Target, a bacterial ASCH domain-containing protein (possibly a single domain of it): MLLLPIKRKWFQMILTGEKREEYREIKPYWTKRILRELGYPEEHWEGIKECLIETSTGRSFLVHFRNGYGNNVPEFIAECHLSIGKGKEEWGAKQNVEYFVFHIERITWSATRGII

Starting design, a 76-residue minibinder: QSLKEIFKSFLYFLREQGFPLRTIYRWARPYAKWLIRKYKASKEEIEELASIVDSVESFVNNGGKKSEDDAFLDSL

Predicted structure:
């Protein structure tokens, strides 16, 4: 399961339903972390990125979001689908930057540890 | 290796991973566009890839069954 650390502001906004997307810059590190975890072979990664630009995948997958790196941090699991595109500035994206966009479909489990 | 063969290998690869064509068919057109750009496809190659894309989309949109996916791909 792909693990994504996020800041408290964004964590809380996702839990309340206000923020419905999470972003990662399109860099080799994230290409590898995401596309390998989803089972795509490396020889197809560049073509798959082109597919994600043109249309979002209908394939859902689980993502584990954590508010920090410690052993006992707030966390949730969400069902997501993926695209490539621009994000929303109010949700943490920079203007005119393209991202891997995680579209959050629903939260399937959470342990908020008192933060809401 | 022809562009047709590369394209078919991509579709077969996704099928081998267990994705039915009805789940992945929307990627056929973008992937073909990427191949055309990457390999500077000829007019004939572009027409061939477009025909395959149209056939994949038609198969899915006309109710192609998951059990028929491999036979369909073999017919391309």
């Amino acid at each position: 399961m792909l693990l994504l650390p996020i800041k408290r502001k964004w964590f809380q906004m996702i839990l309340t339903g206000e923020k419905r997307e999470e972003y990662r810059e399109i860099k080799p590190y994230w290409t590898k972390r995401i596309l390998r975890e989803l089972g795509y072979p490396e020889e197809h990664w560049e073509g798959i990125k082109e597919c994600l630009i043109e249309t979002s995948t209908g394939r859902s997958f689980l993502v584990h979001f954590r508010n920090g790196y410690g052993n006992n941090v707030p966390e949730f699991i969400a069902e997501c689908h993926l695209s490539i595109g621009k994000g929303k500035e109010e949700w943490g994206a920079k203007q005119n930057v393209e991202y891997f966009v995680f579209h959050i479909e629903r939260i399937t489990w959470s342990a908020t540890r008192g933060i809401i | 290796q022809s562009l047709k063969e590369i394209f078919k290998s991509f579709l077969y690869f996704l099928r081998e991973q267990g994705f039915p064509l009805r789940t992945i068919y929307r990627w056929a057109r973008p992937y073909a566009k990427w191949l055309i750009r990457k390999y500077k496809a000829s007019k004939e190659e572009i027409e061939e890839l477009a025909s395959i894309v149209d056939s994949v989309e038609s198969f899915v949109n006309n109710g192609g069954k998951k059990s028929e996916d491999d036979a369909f791909l073999d017919s391309l």

The site centers on a helical stretch of the target, where H44, G47, I48, C51 and L52 offer a packing surface beside the acidic E46, E50 and E54. Target loops add G39, Y40 and P41 before this stretch and T55, T57, G58 and R59 after it. The binder meets the site with its first two helices and the loop between them.

All structures and binding changes here are computed predictions, not experimental observations. Every mutation is in the binder, and each mutant is built from and compared with the best design so far.

## Mutant 1

Q: What do F10H, W27L and W34L do together? F10 in helix 1 rests against target H44 and I48. In helix 2, W27 contacts target Y40, I48, C51, L52 and T57, while W34 covers target E46, G47 and E50.

A: Predicted binding is reduced, and the mutant cannot be placed reliably on the target. Shrinking these aromatic side chains probably costs too much packing surface.

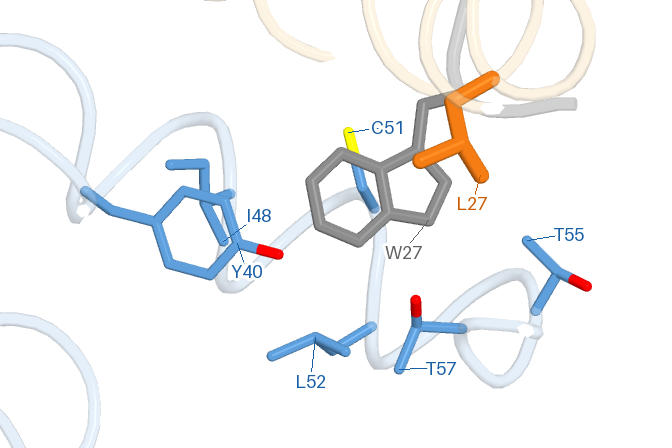
W27L laid onto the earlier pose, with the old side chain gray, the new one orange and target Y40, I48, C51 and L52 blue. Only one of the repeated predictions is pictured each time, with dashes for its possible hydrogen bonds; the text counts only contacts that most of the models share.

## Mutant 2

Q: What if W27 stays, while F10H and W34N replace the rings lying on target H44 and I48 and on target E46, G47 and E50?

A: Predicted binding is weaker, with no dependable pose. W27 apparently cannot make up for smaller, more polar residues at both positions.

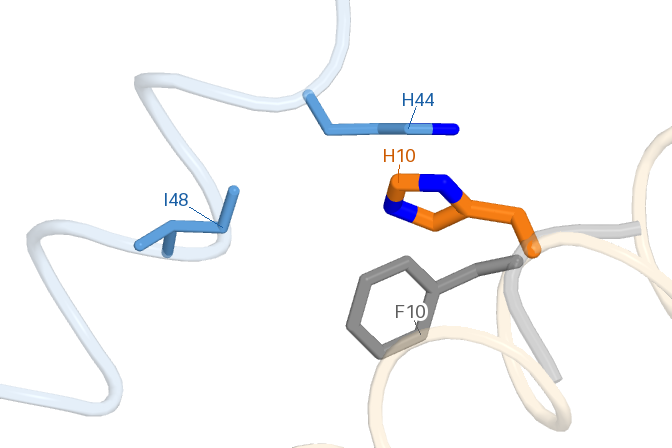
F10H beside target H44 and I48.

## Mutant 3

Q: Q17 in helix 1 only grazes target G39, whereas W27 spreads over the patch around target I48, C51 and L52. How do Q17S and W27Q fare?

A: They reduce predicted binding and leave the pose uncertain. W27Q is the likelier cause, since a polar amide is a poor substitute for a broad ring on a hydrophobic surface.

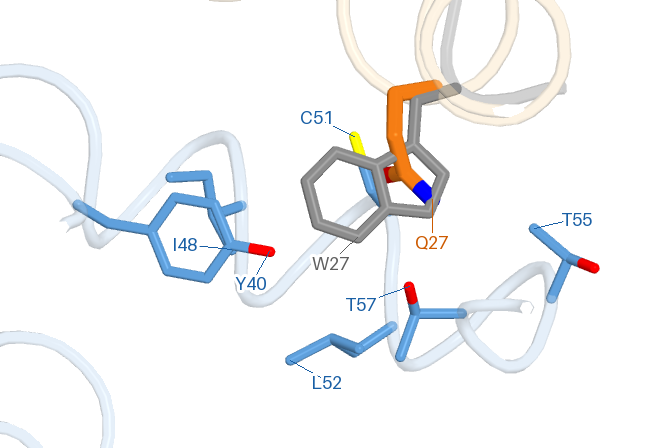
W27Q overlaid on the earlier pose, near target I48, C51 and L52.

## Mutant 4

Q: What happens with W27V, W34H and R37Y, all in helix 2? The tryptophans lie along the target helix, and R37 forms a salt bridge with target E50.

A: The result is weaker predicted binding and no clear placement. Valine has little of tryptophan's reach and tyrosine has no positive charge, so packing and charge pairing may both suffer.

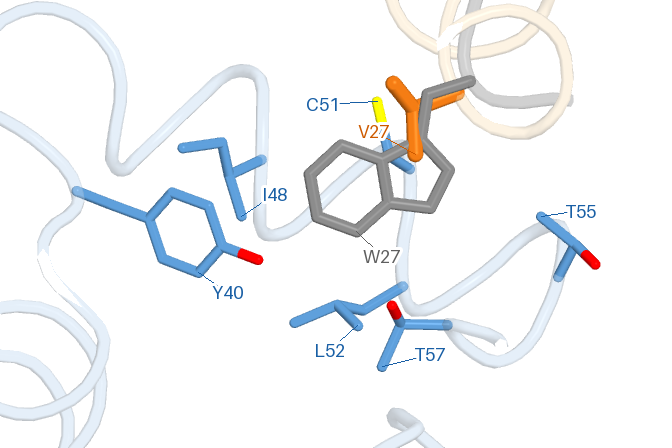
W27V set on the earlier pose, with target Y40, I48, C51 and L52.

## Mutant 5

Q: L14 in helix 1 brushes target Y40, and F19 in the binder's loop leans on target R59. What comes of L14K with F19W?

A: Predicted binding is reduced. No trustworthy pose shows why, but lysine may bring charge into a partly buried spot, or tryptophan may crowd the loop.

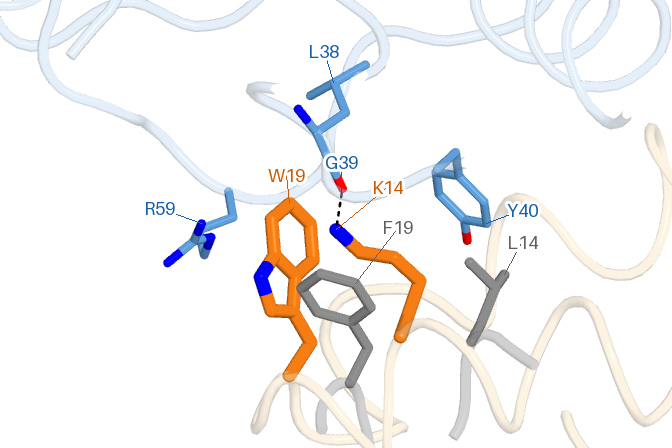
F19W and L14K near target L38, G39, Y40 and R59.

## Mutant 6

Q: How about F13Y, W34Y and K66D? F13 in helix 1 touches target P41, W34 covers target E46, G47 and E50, and K66 in helix 4 has no lasting target contact.

A: Predicted binding is essentially unchanged, so the starting design stays. Y13 and D66 make no consistent contact, while Y34 covers the same residues as W34. A tyrosine ring seems able to do that job, perhaps because target G47, lacking a side chain, leaves room for a flat ring.

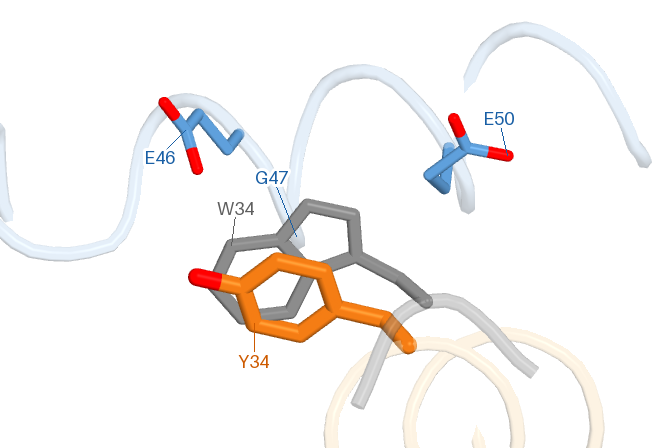
W34Y with target E46, G47 and E50.

## Mutant 7

Q: F10 sits against target H44 and I48, and P30 in helix 2 against target C51 and E54. What is the effect of F10Q and P30R?

A: Predicted binding is weaker, and the pose is unresolved. Arginine could in principle pair with target E54, but its bulk or the loss of the F10 ring may outweigh any benefit.

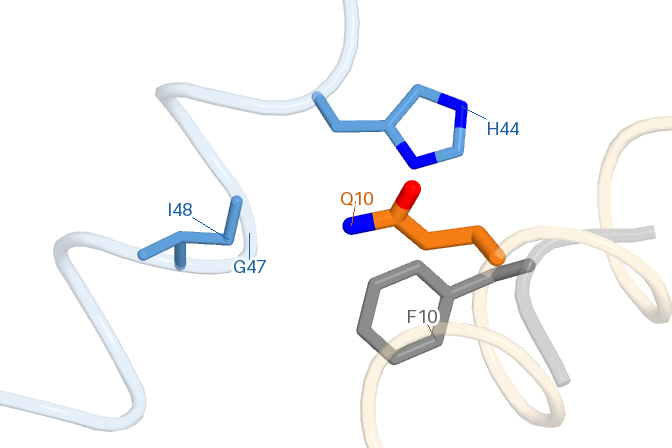
F10Q near target H44, G47 and I48.

## Mutant 8

Q: What follows from F19V, R26K and Y31N? F19 contacts target R59. In helix 2, R26 skims target T55, while Y31 hydrogen-bonds to target H44 and lies over G47 and C51.

A: Predicted binding is greatly reduced, with no reliable complex to inspect. Y31N is a plausible cause, as asparagine is probably too short to reproduce tyrosine's packing and hydrogen bond, though the other mutations may contribute.

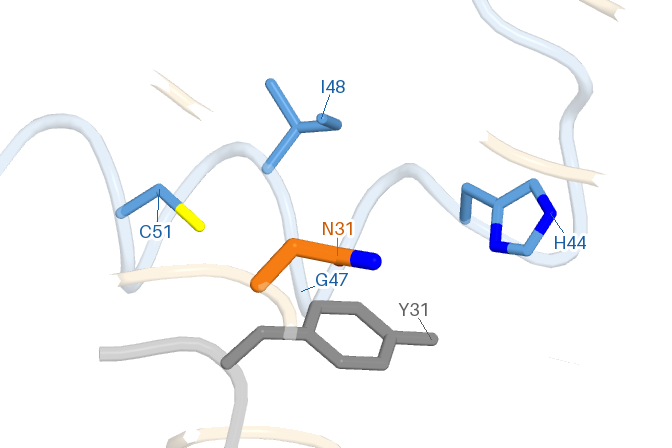
Y31N with target H44, G47, I48 and C51.

## Mutant 9

Q: F13 meets target P41, while L14 and R26 make only glancing contact with target Y40 and T55, respectively. What do F13Y, L14A and R26P change?

A: They leave predicted binding about unchanged and are not kept. Y13 contacts target G39, Y40 and P41, A14 loses touch, and P26 grazes target T57. Binder Q17 settles against target G39, and W27 trades packing on target T57 for a hydrogen bond to its backbone. Neither L14 nor R26 appears essential.

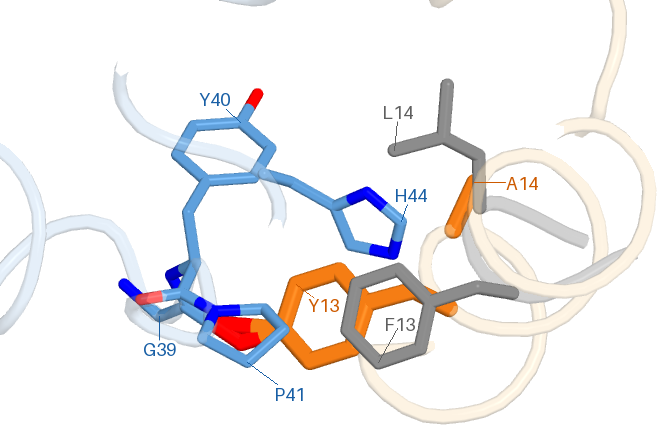
F13Y and L14A near target G39, Y40, P41 and H44.

## Mutant 10

Q: What if F10Q replaces the ring on target H44 and I48, and R37K replaces the arginine paired with target E50?

A: Predicted binding is reduced, and no convincing pose emerges. Lysine preserves the positive charge, so suspicion falls mainly on F10Q.

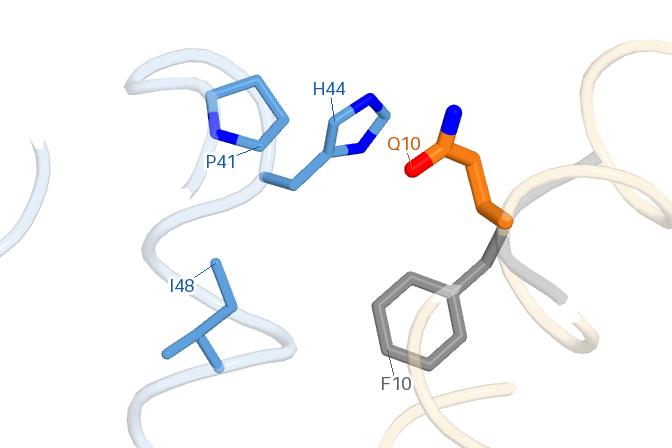
F10Q alongside target P41, H44 and I48.

## Mutant 11

Q: How do F13M, Q17L and R26E fare? F13 rests on target P41, while Q17 and R26 scarcely reach target G39 and T55, respectively.

A: Predicted binding is much stronger, making this the best design so far. M13 contacts target P41 and H44, L17 lies against target G39, Y40 and R59, and E26 hydrogen-bonds to target T57. Binder F19 also reaches target Y40, and T23 meets target G58. W27 gains a hydrogen bond to target T55 but gives up packing on Y40 and T57.

The nonpolar side chains probably fit the surface around target Y40 more closely, and glutamate may suit the loop carrying target R59 better than arginine does. Their effects cannot be separated, and all three carry forward.

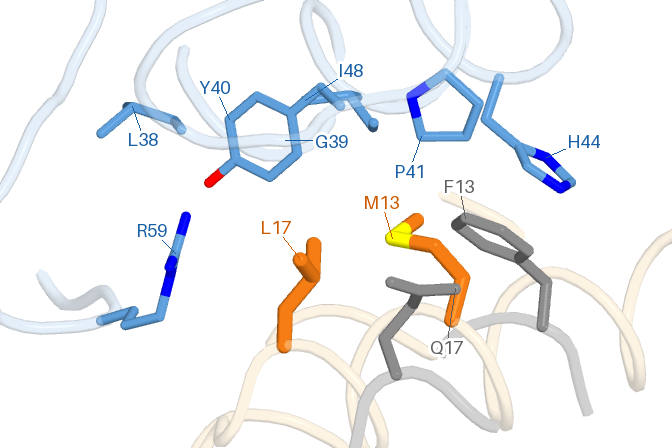
F13M and Q17L with target G39, Y40, P41, H44 and R59.

## Mutant 12

Q: F10 now rests on target H44, L17 and F19 share target Y40 and R59, and L17 also touches target G39. What do F10H, L17Y and F19Y do?

A: Predicted binding is far weaker, without a credible pose. Each replacement adds polarity to a nonpolar contact, and the tyrosines may also crowd each other.

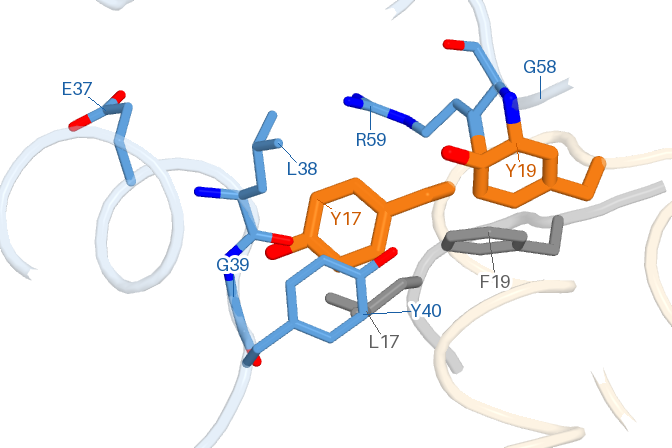
L17Y and F19Y near target G39, Y40, G58 and R59.

## Mutant 13

Q: What about S9Y with F19Y? S9 in helix 1 lightly touches target H44, and F19 lies against target Y40 and R59.

A: Predicted binding is sharply reduced. Y9 finds no stable partner, while Y19 keeps the packing and adds a hydrogen bond to target Y40. Binder W27 regains target Y40 but loses its hydrogen bond to T55, and binder M13 and T23 lose target H44 and G58, respectively. These scattered losses suggest a shifted fit, though they do not identify the mutation responsible.

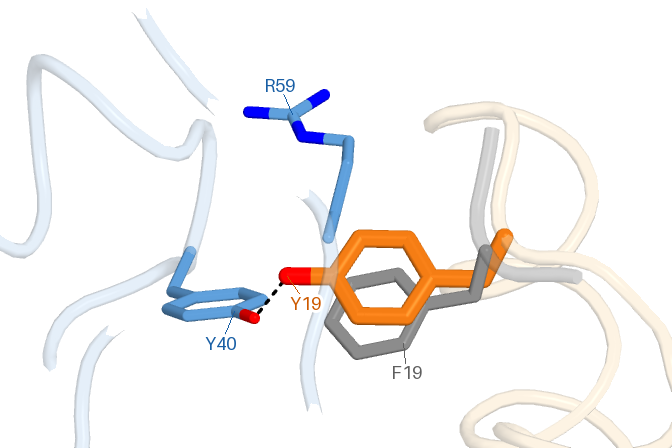
F19Y beside target Y40 and R59.

## Mutant 14

Q: Along helix 2, T23 touches target G58, W34 covers target E46, G47 and E50, and R37 pairs with that same E50. What happens with T23R, W34L and R37N?

A: This mutant has much weaker predicted binding. R23 hydrogen-bonds to the backbone of target G58, but L34 misses target G47 and N37 loses the salt bridge. Binder W27 and Y31 lose their hydrogen bonds to target T55 and H44, and Y31 leaves target C51. New packing by binder F10 and K38 apparently cannot offset a looser helix 2.

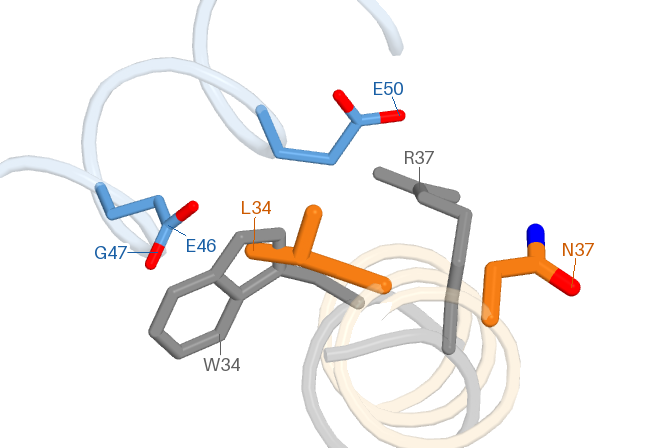
W34L and R37N with target E46, G47 and E50.

## Mutant 15

Q: F19 contacts target Y40 and R59, and Y31 engages target H44, G47 and C51. How does the design respond to F19D and Y31Q?

A: Predicted binding is greatly reduced, and the placement is uncertain. Aspartate could pair with target R59 and glutamine can form hydrogen bonds, but together they seem unable to replace the aromatic packing.

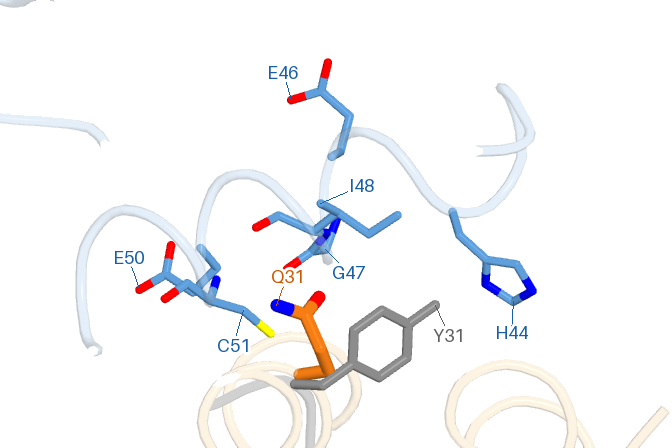
Y31Q superimposed on the earlier pose, near target H44, G47 and C51.

## Mutant 16

Q: What do P30A and D69L bring? P30 sits against target C51 and E54, while D69 in helix 4 makes no regular contact with the target.

A: Predicted binding is improved, and both mutations join the best design so far. A30 keeps proline's contacts, and L69 stays off the interface. Binder F10 gains target C51, and K38 packs against target E46 and forms a salt bridge with it. Alanine restores a backbone hydrogen-bond donor and may let helix 2 sit more regularly, although D69L could also contribute.

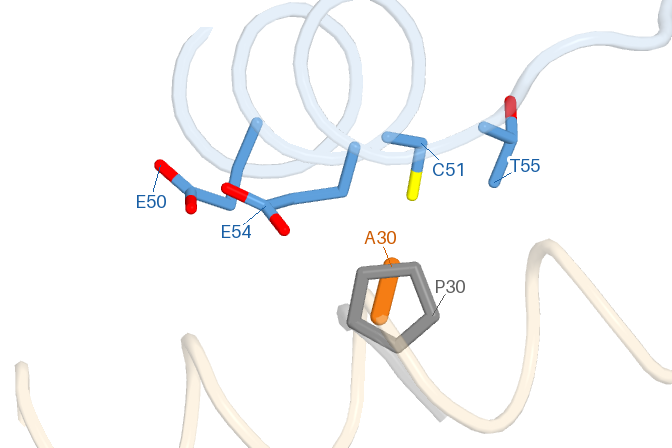
P30A with target E50, C51, E54 and T55.

## Mutant 17

Q: What is the effect of L17Q, F19N and A30P? L17 and F19 cluster around target Y40 and R59, and A30 touches target C51 and E54.

A: Predicted binding is weaker. Q17 hydrogen-bonds with target G39 and R59, N19 does so with target Y40, and P30 keeps alanine's contacts. Despite other gains, binder S9 loses a hydrogen bond to target H44, and F10 and M13 lose target C51 and I48, respectively. The new polar bonds may not repay the lost nonpolar packing and the return of proline.

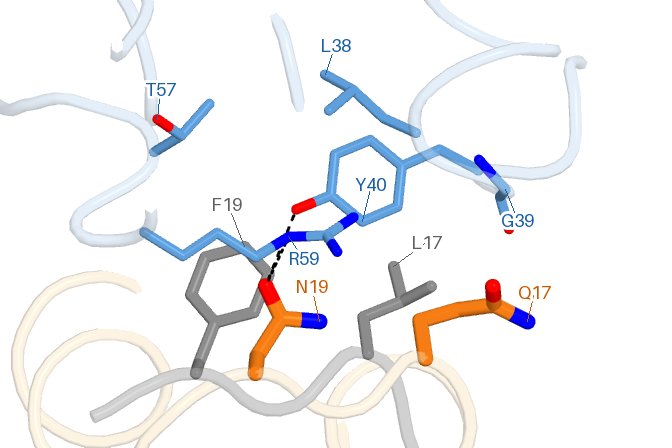
L17Q and F19N near target G39, Y40 and R59.

## Mutant 18

Q: F10 lies on target H44 and C51, and K38 in helix 2 pairs with target E46. What comes of F10Q and K38N?

A: Predicted binding is much reduced, with no well-defined pose. Removing both a packing ring and a charge partner is the likely reason.

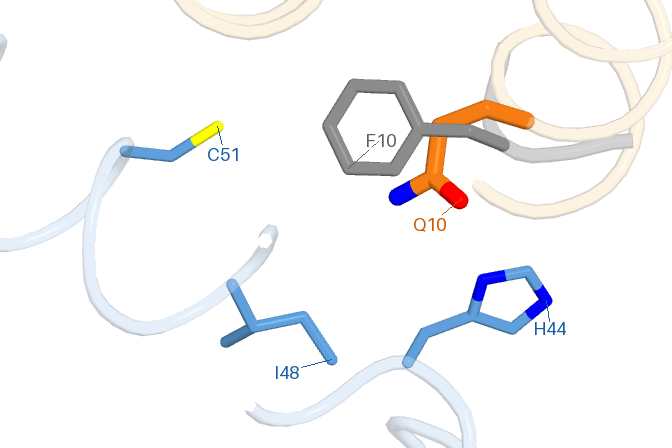
F10Q next to target H44, I48 and C51.

## Mutant 19

Q: How do Y31K, R37H and K38N fare? Y31 engages target H44, G47 and C51, while R37 and K38 form salt bridges with target E50 and E46.

A: They make predicted binding far weaker and yield no dependable structure. Asparagine and a mostly neutral histidine are unlikely to sustain the salt bridges, and lysine lacks tyrosine's flat face.

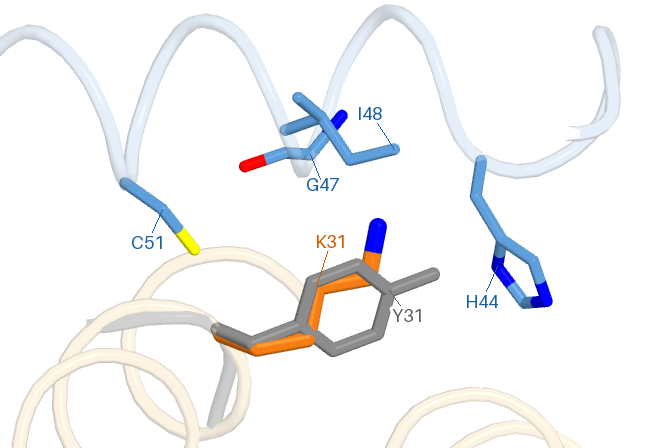
Y31K placed on the earlier pose, with target H44, G47, I48 and C51.

## What this target wants

The best design overall is mutant 16: QSLKEIFKSFLYMLRELGFPLRTIYEWARAYAKWLIRKYKASKEEIEELASIVDSVESFVNNGGKKSELDAFLDSL

It carries F13M, Q17L, R26E, P30A and D69L. Its predicted binding is much stronger than the starting design's, and its interface is modelled with confidence.

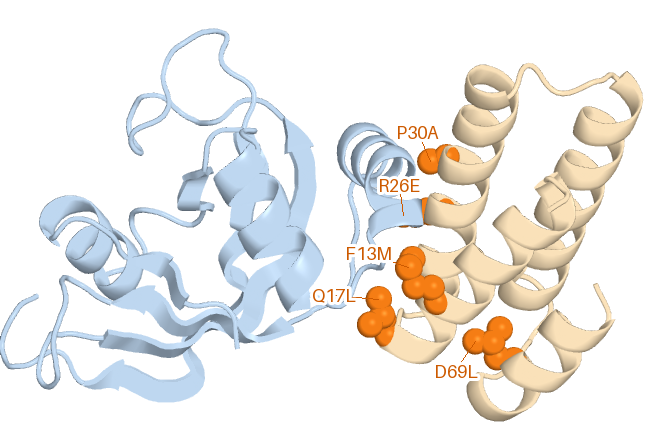
The final complex, with the target pale blue, the binder pale orange and side chains that differ from the start as orange spheres.

The predictions favor an aromatic core against the target helix: binder F10 on target H44 and C51, W27 on target I48, C51 and L52, and Y31 over target G47 with a hydrogen bond to H44. Binder position 34 also suits a broad ring, with tyrosine apparently tolerated in place of tryptophan.

Around target Y40, they favor the binder's nonpolar M13, L17 and F19. Along helix 2, they favor a small, helix-friendly A30, a hydrogen-bonding E26 for target T57, and positive R37 and K38 opposite target E50 and E46. Binder L69 has no evident interface role.

The predictions disfavor smaller or more polar replacements for the core rings, added bulk or polarity at binder position 19, proline at 30, and loss of the positive charges at 37 and 38. Because every mutant combines mutations, these preferences are inferred from patterns across the series.